# Designing a minibinder against an armadillo repeat protein

The target is an armadillo repeat-containing protein from Pentapetalae, a group of flowering plants, and the sequence here may be just one domain of it. The binding site is almost entirely helical, mixing aromatic rings with polar and charged side chains. No binding is measured here: every structure and every outcome is a computed prediction.

Target sequence: MIFTNEQRQQERTGKYGSPRFQYLQELVTQFQNTTDEETKERILANLANFAYDPYNYNFLRQLNVLELFLDCMTEPNEKLVEFGVGGICNCCADQANVAIVSKFGGIPLIIQCLSSPVRNTVNYALGALYYICNEFNKEEILKPEVVDTIKRYAAAEEVSASFSNLAKAFLDKHLSKN

Starting binder, 76 residues: SREKIIQMFYEYISELSLAEPEDKAEIRDEVLEELEEEGASDKIKELAVEVYEYIAAGEPAPNAIFTLEQILDEEE

A model of the two together, with the target as the first chain:
Amino acid sequence: MIFTNEQRQQERTGKYGSPRFQYLQELVTQFQNTTDEETKERILANLANFAYDPYNYNFLRQLNVLELFLDCMTEPNEKLVEFGVGGICNCCADQANVAIVSKFGGIPLIIQCLSSPVRNTVNYALGALYYICNEFNKEEILKPEVVDTIKRYAAAEEVSASFSNLAKAFLDKHLSKN
Amino acid sequence: SREKIIQMFYEYISELSLAEPEDKAEIRDEVLEELEEEGASDKIKELAVEVYEYIAAGEPAPNAIFTLEQILDEEE
Repeated sequence: MIFTNEQRQQERTGKYGSPRFQYLQELVTQFQNTTDEETKERILANLANFAYDPYNYNFLRQLNVLELFLDCMTEPNEKLVEFGVGGICNCCADQANVAIVSKFGGIPLIIQCLSSPVRNTVNYALGALYYICNEFNKEEILKPEVVDTIKRYAAAEEVSASFSNLAKAFLDKHLSKN
Repeated sequence: SREKIIQMFYEYISELSLAEPEDKAEIRDEVLEELEEEGASDKIKELAVEVYEYIAAGEPAPNAIFTLEQILDEEE
């Protein structure tokens, strides 16, 4: 199934109007034009999955998909919140994306997701903070109440190994001693 | 190699997301064969199956690359 590198390179050439850019643009257009919540959820999940691949980062920025994810995180529809913070989480290894998330007020929104009753939303918020936290924004993130919340998740192995492991990874990376 | 396995997951997630529902299982099976050829551990292959289950259900694959990197770090 995974095609030769030549076929993948052709898919990724990045010429004007590349198939990937056109596909992502159509997804964004469909998301913006629909009122059906289930359709929004499916499109947002797909956009979040494309956010993993660094090949798509420039396309996602050109299409304002990071802002779209952030807008979804304030929706009453919990699936849109989950998939929105999932999309942010999936692309936050890239510093240009972190800069955009910070510019558009995304860090407080991600911190709010730590209080979600939905485990996947908490998992994504912890993952996003793990990647986003850096020397320039750590005072915004490492407030006492946020650190206390993350420590409680780290200690809650019996509730979820997933967010416990993410929370421990965060503490080790950003609060560890020499 | 670590870099090749990570690249395989990026491509895998993209192909699963593009494929029609009835075609996704074949993509999973093919990446499992390729991971086996690369000497990937059972943990990495289990992660590939978990990624498939989320994407086939219409959901984002949660923290897939973070989890992959943690597995690779532990195995080094």

The starting binder lays its first helix against target Tyr23, Asn49 and Phe50. A later binder loop, around residues 59 to 63, runs past target Tyr52, Phe83 and Tyr124, and the fourth helix reaches target Tyr130 and Leu166. Each trial makes substitutions in the baseline, the best binder so far, and is compared with it.

## Trial 1: Tyr10Lys/Leu18Phe/Gly58Tyr/Ile65Ser

Q: What does Tyr10Lys/Leu18Phe/Gly58Tyr/Ile65Ser do to the starting complex?

A: It is predicted to be neutral, so the baseline stays. In the first helix, Phe18 adds target Arg20 to leucine's partners, while loop residue Tyr58 reaches target Arg42. Lys10 and Ser65, however, give up packing against target Tyr52. Gains and losses may cancel.

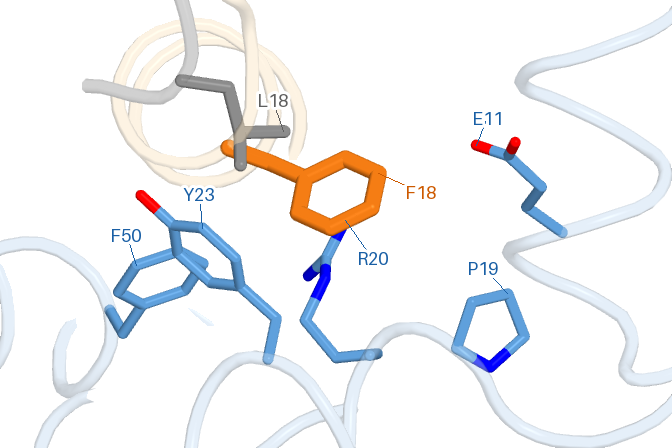
Leu18Phe near target Arg20, Tyr23 and Phe50, with the old side chain in gray, the new one in orange and target residues in blue. The close-ups each come from a single predicted structure, whose polar contacts are dashed; a bond that most other predictions lack is treated as absent in the text.

## Trial 2: Tyr10Arg/Ser14Asp/Ser17Thr/Leu18Glu

Q: How does Tyr10Arg/Ser14Asp/Ser17Thr/Leu18Glu, all in the first helix, fare?

A: It ranks better and becomes the baseline. Ser14 only grazed the target, whereas Asp14 forms a salt bridge with Arg20 and a hydrogen bond with Asn56, despite lying near the like-charged Asp53. Glu18 also pairs with Arg20.

Arg10 hydrogen-bonds to the backbone of target Tyr52, and Thr17 extends serine's contact with target Phe50 to Asn46 and Asn49. Charge complementarity plausibly helps, but no single substitution can take the credit.

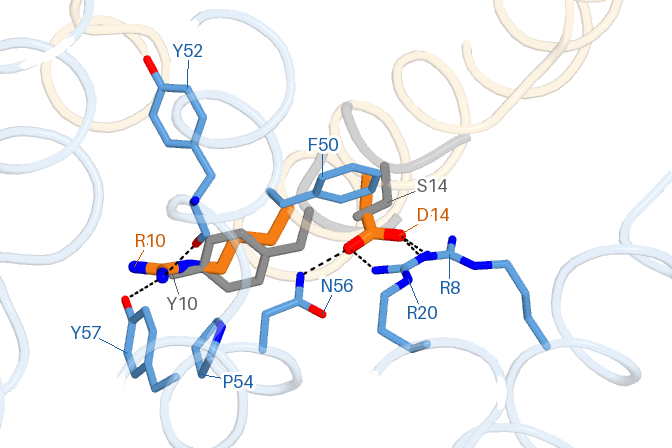
Ser14Asp and Tyr10Arg among target Arg20, Phe50, Tyr52, Pro54 and Asn56.

## Trial 3: Glu18Leu/Glu69Gln

Q: What follows from Glu18Leu/Glu69Gln?

A: The ranking hardly moves, and the baseline is unchanged. Leu18 still lies against target Tyr23 and Phe50 but cannot pair with Arg20. In the fourth helix, Gln69 loses glutamate's hydrogen bond to target Tyr131. Both polar contacts seem dispensable here, though a new salt bridge from binder Glu15 to target Arg8 may compensate.

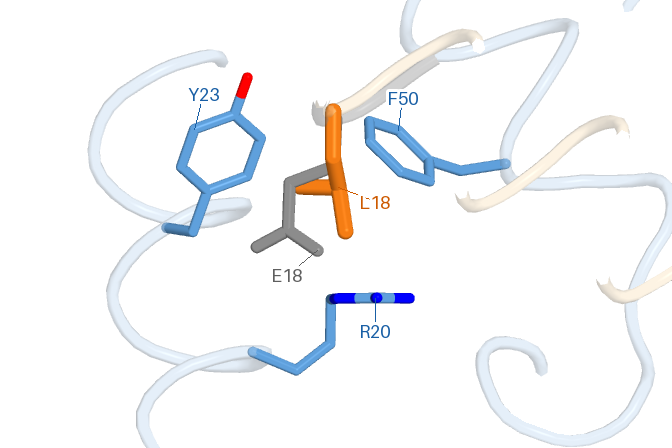
Glu18Leu beside target Arg20, Tyr23 and Phe50.

## Trial 4: Thr17Asn/Ala61Glu

Q: How does the complex respond to Thr17Asn/Ala61Glu?

A: The pair brings a large predicted loss and is dropped. Asn17 gains a backbone hydrogen bond with target Tyr23 but leaves Asn46. In the loop, Ala61 made backbone hydrogen bonds with target Asn49 and Tyr52, and Glu61 keeps only the first. Binder Pro60, Ala64 and Phe66 also lose packing, suggesting that a long, charged side chain unseats this stretch.

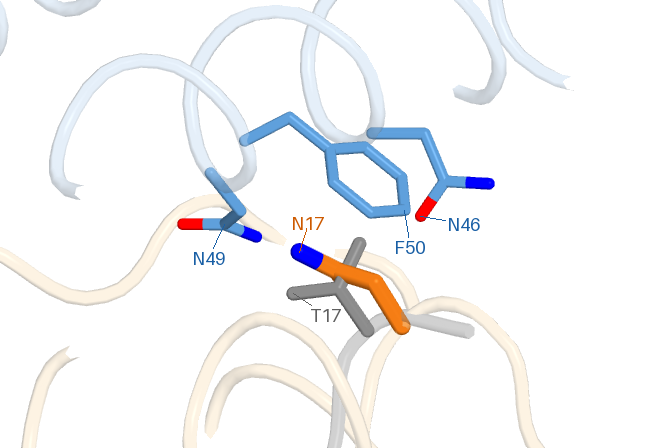
Thr17Asn beside target Asn46, Asn49 and Phe50.

## Trial 5: Ala61Leu/Phe66Glu

Q: What happens with Ala61Leu/Phe66Glu?

A: This design ranks far worse and is discarded. No reliable binding geometry emerges, so only the old contacts offer clues. Phe66 rested on target Tyr130, Leu166 and Ala169, a hydrophobic patch that should suit a carboxylate poorly. Leucine may also crowd the backbone hydrogen bonds at binder position 61. Either could be responsible.

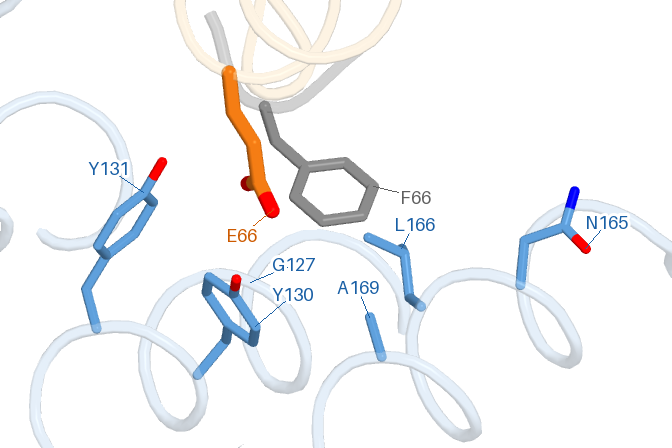
Phe66Glu with target Tyr130, Leu166 and Ala169.

## Trial 6: Ile13Val/Asp14Lys

Q: Where does Ile13Val/Asp14Lys rank?

A: Far worse than the baseline, which stands. Val13 keeps isoleucine's contacts with target Asn49 and Tyr52. Lys14, though, puts a positive charge beside target Arg20, losing both the salt bridge and the hydrogen bond to Asn56. The charge reversal is the likelier cause.

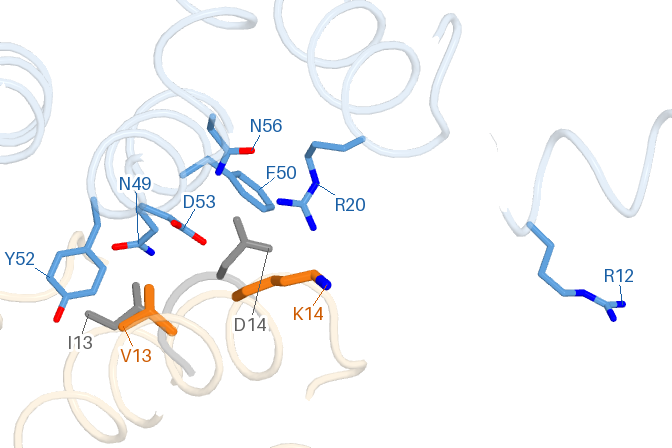
Asp14Lys and Ile13Val near target Arg20, Asn49, Tyr52 and Asn56.

## Trial 7: Asp14Ala/Glu30Ile

Q: What is the effect of Asp14Ala/Glu30Ile?

A: It is predicted to destabilize the complex greatly and is not kept. Ala14 has no polar side chain to offer target Arg20 or Asn56, and only brushes Phe50. Position 30, in the binder's second helix, has little target contact either way. That points toward position 14, although Ile30 could affect the binder's own fold.

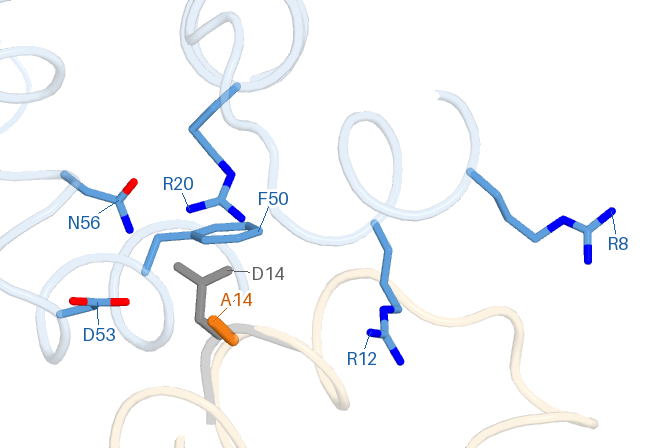
Asp14Ala near target Arg20, Phe50, Asp53 and Asn56.

## Trial 8: Glu33Asp/Pro62Met

Q: How does Glu33Asp/Pro62Met compare with the baseline?

A: It ranks worse and is set aside. Binder position 33 makes no lasting target contact with either residue. Met62 extends proline's contact with target Tyr124 to Asn120 and Asn123, but binder Glu59 loses a backbone hydrogen bond with Asn49, and Ala64 stops packing against Tyr52. The added reach may come at the expense of the loop's fit.

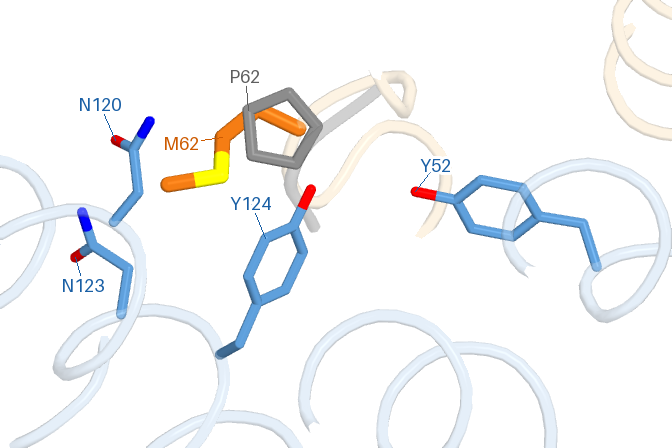
Pro62Met beside target Asn120, Asn123 and Tyr124.

## Trial 9: Pro60Ile

Q: What does Pro60Ile do by itself?

A: It is expected to enhance affinity and joins the baseline. Pro60 sat against target Ala45, Ala48 and Phe83. Ile60 keeps these partners and adds Gly86 and Tyr124. The branched hydrocarbon probably fills this largely nonpolar hollow more completely, outweighing a lost hydrogen bond between binder Glu69 and target Tyr131.

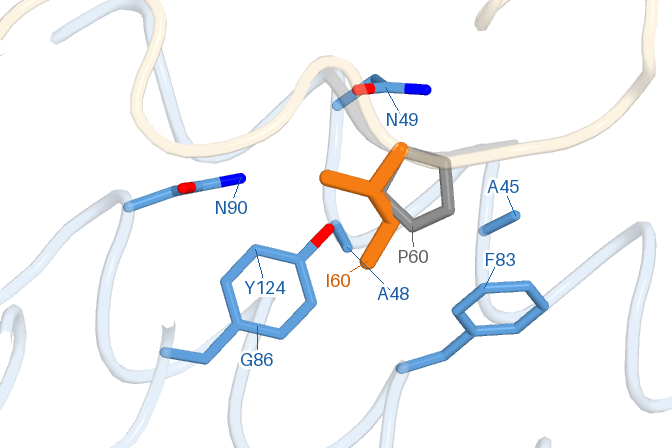
Pro60Ile among target Ala45, Ala48, Phe83, Gly86 and Tyr124.

## Trial 10: Ile27Val/Pro62Leu

Q: What comes of Ile27Val/Pro62Leu?

A: It yields a predicted gain, and both substitutions are carried forward. Leu62 touches target Asn123 as well as Tyr124, and neighboring binder Asn63 gains a hydrogen bond with Asn123. Val27, in the second helix, makes no steady target contact, so the loop is the likelier source. Methionine also reached Asn123, which suggests that shape matters more than reach, though it was tested in a different background.

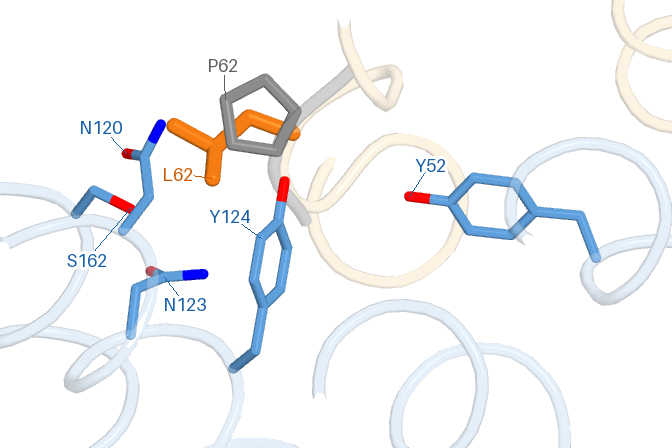
Pro62Leu near target Tyr52, Asn123 and Tyr124.

## Trial 11: Asp14Ser/Thr17Ala

Q: How does Asp14Ser/Thr17Ala play out?

A: It is predicted to be neutral, and the baseline is retained. Ser14 gives up the salt bridge with target Arg20 but keeps the hydrogen bond to Asn56, and it no longer sets a negative charge beside Asp53. Ala17 trades some packing for a backbone hydrogen bond with target Asn46. Given the alanine and lysine results, a short hydrogen-bonding side chain may matter more at position 14 than the charge.

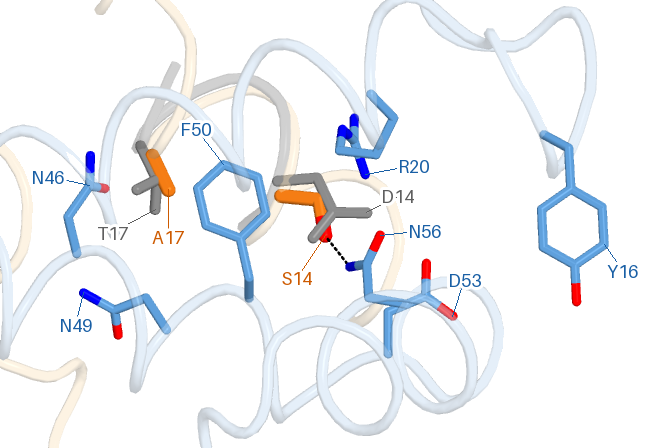
Asp14Ser and Thr17Ala near target Arg20, Asn46, Phe50 and Asn56.

## Trial 12: Asp14Glu/Glu30Gln/Gly58Glu/Asn63Ser

Q: What is the verdict on Asp14Glu/Glu30Gln/Gly58Glu/Asn63Ser?

A: The set is predicted to be strongly deleterious and is rejected. Glu14 preserves aspartate's bonds to target Arg20 and Asn56, and Gln30 stays off the interface. Glu58 touches target Arg42 but replaces a flexible loop glycine. Ser63 loses asparagine's hydrogen bonds to target Asn123 and Ser162, the clearest damage, although the four effects cannot be separated.

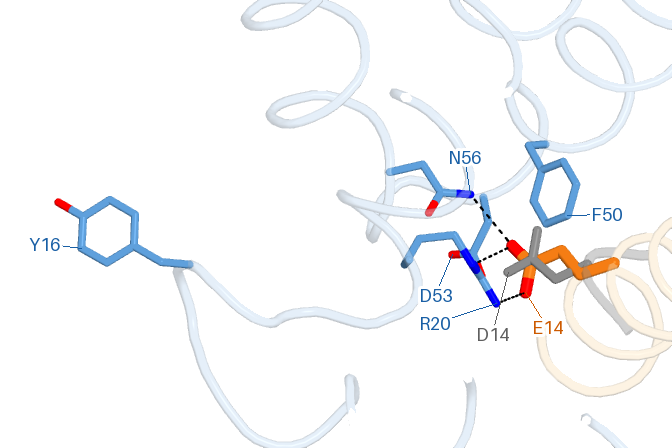
Asp14Glu near target Arg20, Phe50, Asp53 and Asn56.

## Trial 13: Glu11Asn/Glu18Tyr/Asp23Trp/Ile60Leu

Q: How does Glu11Asn/Glu18Tyr/Asp23Trp/Ile60Leu perform?

A: It ranks worse, leaving the baseline in place. Binder positions 11 and 23 have little or no target contact, before or after. Tyr18 exchanges the salt bridge with target Arg20 for packing against Phe50. Leu60 occupies the same hollow as isoleucine, yet binder Asn63 loses its hydrogen bonds to target Asn123 and Ser162, perhaps because the loop shifts.

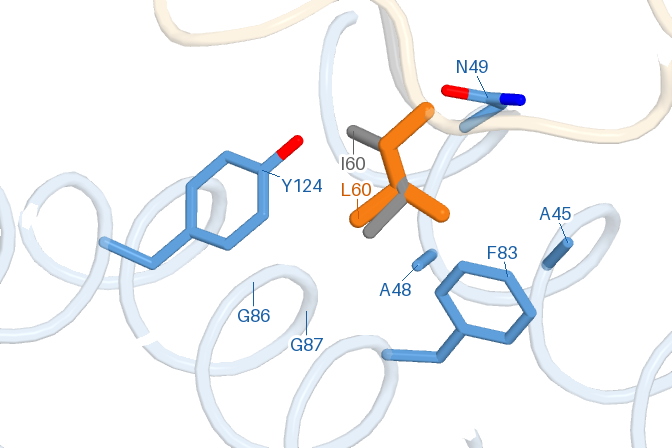
Ile60Leu among target Ala45, Ala48, Phe83, Gly86 and Tyr124.

## Trial 14: Ile13Leu/Glu18Asn/Glu20Met/Ile60Leu

Q: What results from Ile13Leu/Glu18Asn/Glu20Met/Ile60Leu?

A: It is expected to reduce affinity and is not adopted. Leu13 loses target Asn49, Asn18 leaves target Arg20 and Tyr23 for Phe50, and Met20 stays clear of the target. Leu60 again coincides with the loss of binder Asn63's bond to Asn123. This hints that isoleucine seats the loop better, though both leucine designs also alter position 18.

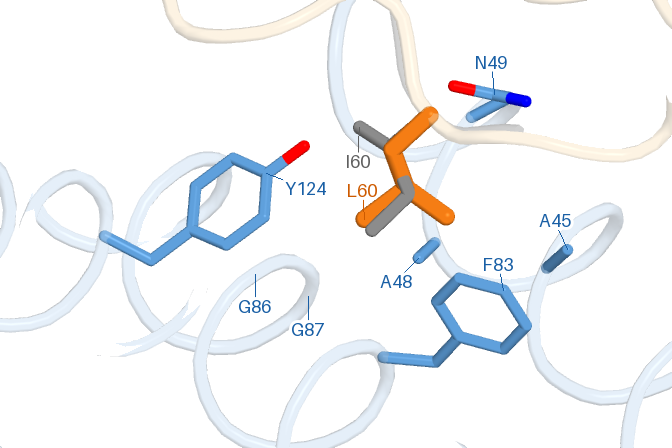
Ile60Leu with target Ala48, Asn49, Phe83 and Tyr124.

## Trial 15: Arg10Lys/Thr17Ala/Glu20Pro/Leu62Pro

Q: What does Arg10Lys/Thr17Ala/Glu20Pro/Leu62Pro bring?

A: A predicted loss, so the baseline holds. Lys10 loses target Pro54, Ala17 touches only target Phe50, and Pro20 picks up target Tyr16. Restoring Pro62 removes the packing against target Asn123, and binder Asn63's hydrogen bond to that residue goes too. This fits a preference for Leu62 without isolating it.

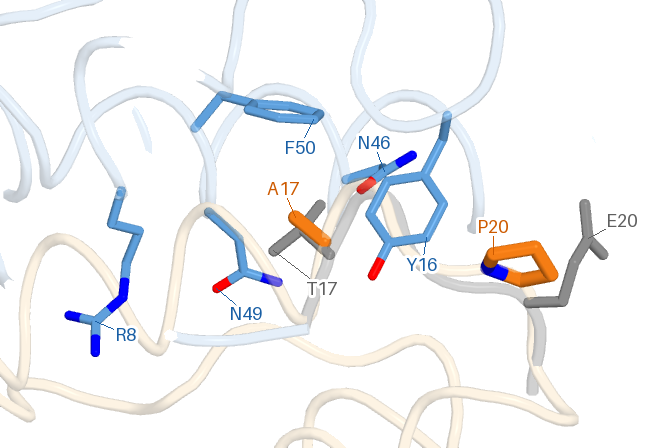
Thr17Ala and Glu20Pro near target Tyr16, Asn46, Asn49 and Phe50.

## Trial 16: Asn63Thr

Q: What does Asn63Thr do on its own?

A: It is predicted to destabilize the complex and is not kept. Thr63 retains the backbone hydrogen bond with target Tyr52 but loses the bonds to Asn123 and Ser162, and binder Ala64 stops packing against Tyr52. Serine showed the same pattern, so asparagine's longer amide probably spans a gap that a short hydroxyl side chain cannot.

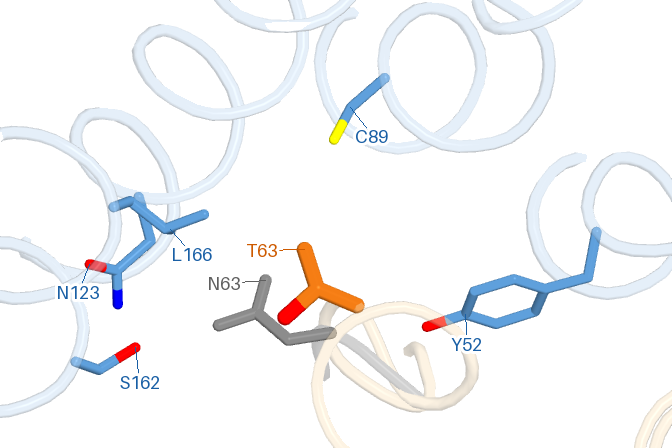
Asn63Thr near target Tyr52, Asn123, Ser162 and Leu166.

## The final design

The best design comes from trial 10 and carries Tyr10Arg/Ser14Asp/Ser17Thr/Leu18Glu/Ile27Val/Pro60Ile/Pro62Leu. It ranks far better than the start, and its interface is predicted with confidence.

Final sequence: SREKIIQMFREYIDELTEAEPEDKAEVRDEVLEELEEEGASDKIKELAVEVYEYIAAGEIALNAIFTLEQILDEEE

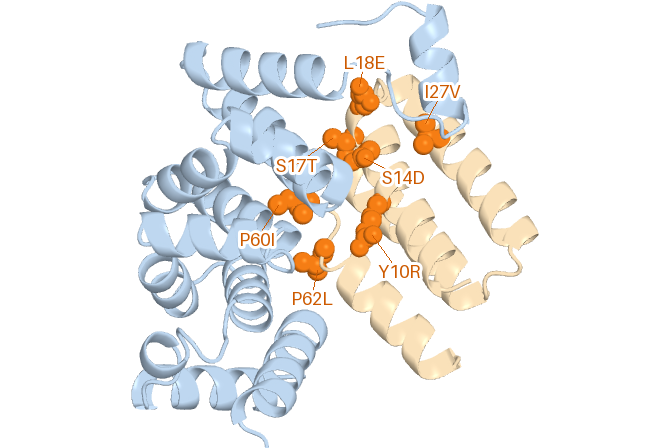
The final complex, with the target in pale blue, the binder in pale orange and side chains that differ from the start as orange spheres.

## What this target wants from a binder

The predictions most clearly favor two loop residues, each supported by a single substitution: isoleucine at binder position 60, against target Ala48, Phe83 and Tyr124, and asparagine at 63, bonding to target Asn123 and Ser162. With less certainty, they favor a small Ala61, whose backbone bonds with target Asn49 and Tyr52, along with Leu62 against Tyr124 and Phe66 on the hydrophobic patch around Leu166.

In the first helix, they favor a short polar residue at 14 that can reach target Asn56, either aspartate or, alongside Ala17, serine. Binder Arg10, Ile13 and Thr17 supply packing around it, and position 18 accepts glutamate or leucine against target Tyr23.

The changes to avoid are threonine or serine at 63, lysine or alanine at 14, bulk at 61 and charge at 66. Apart from Asn63Thr, each was tested only with other substitutions, so these warnings remain inferences.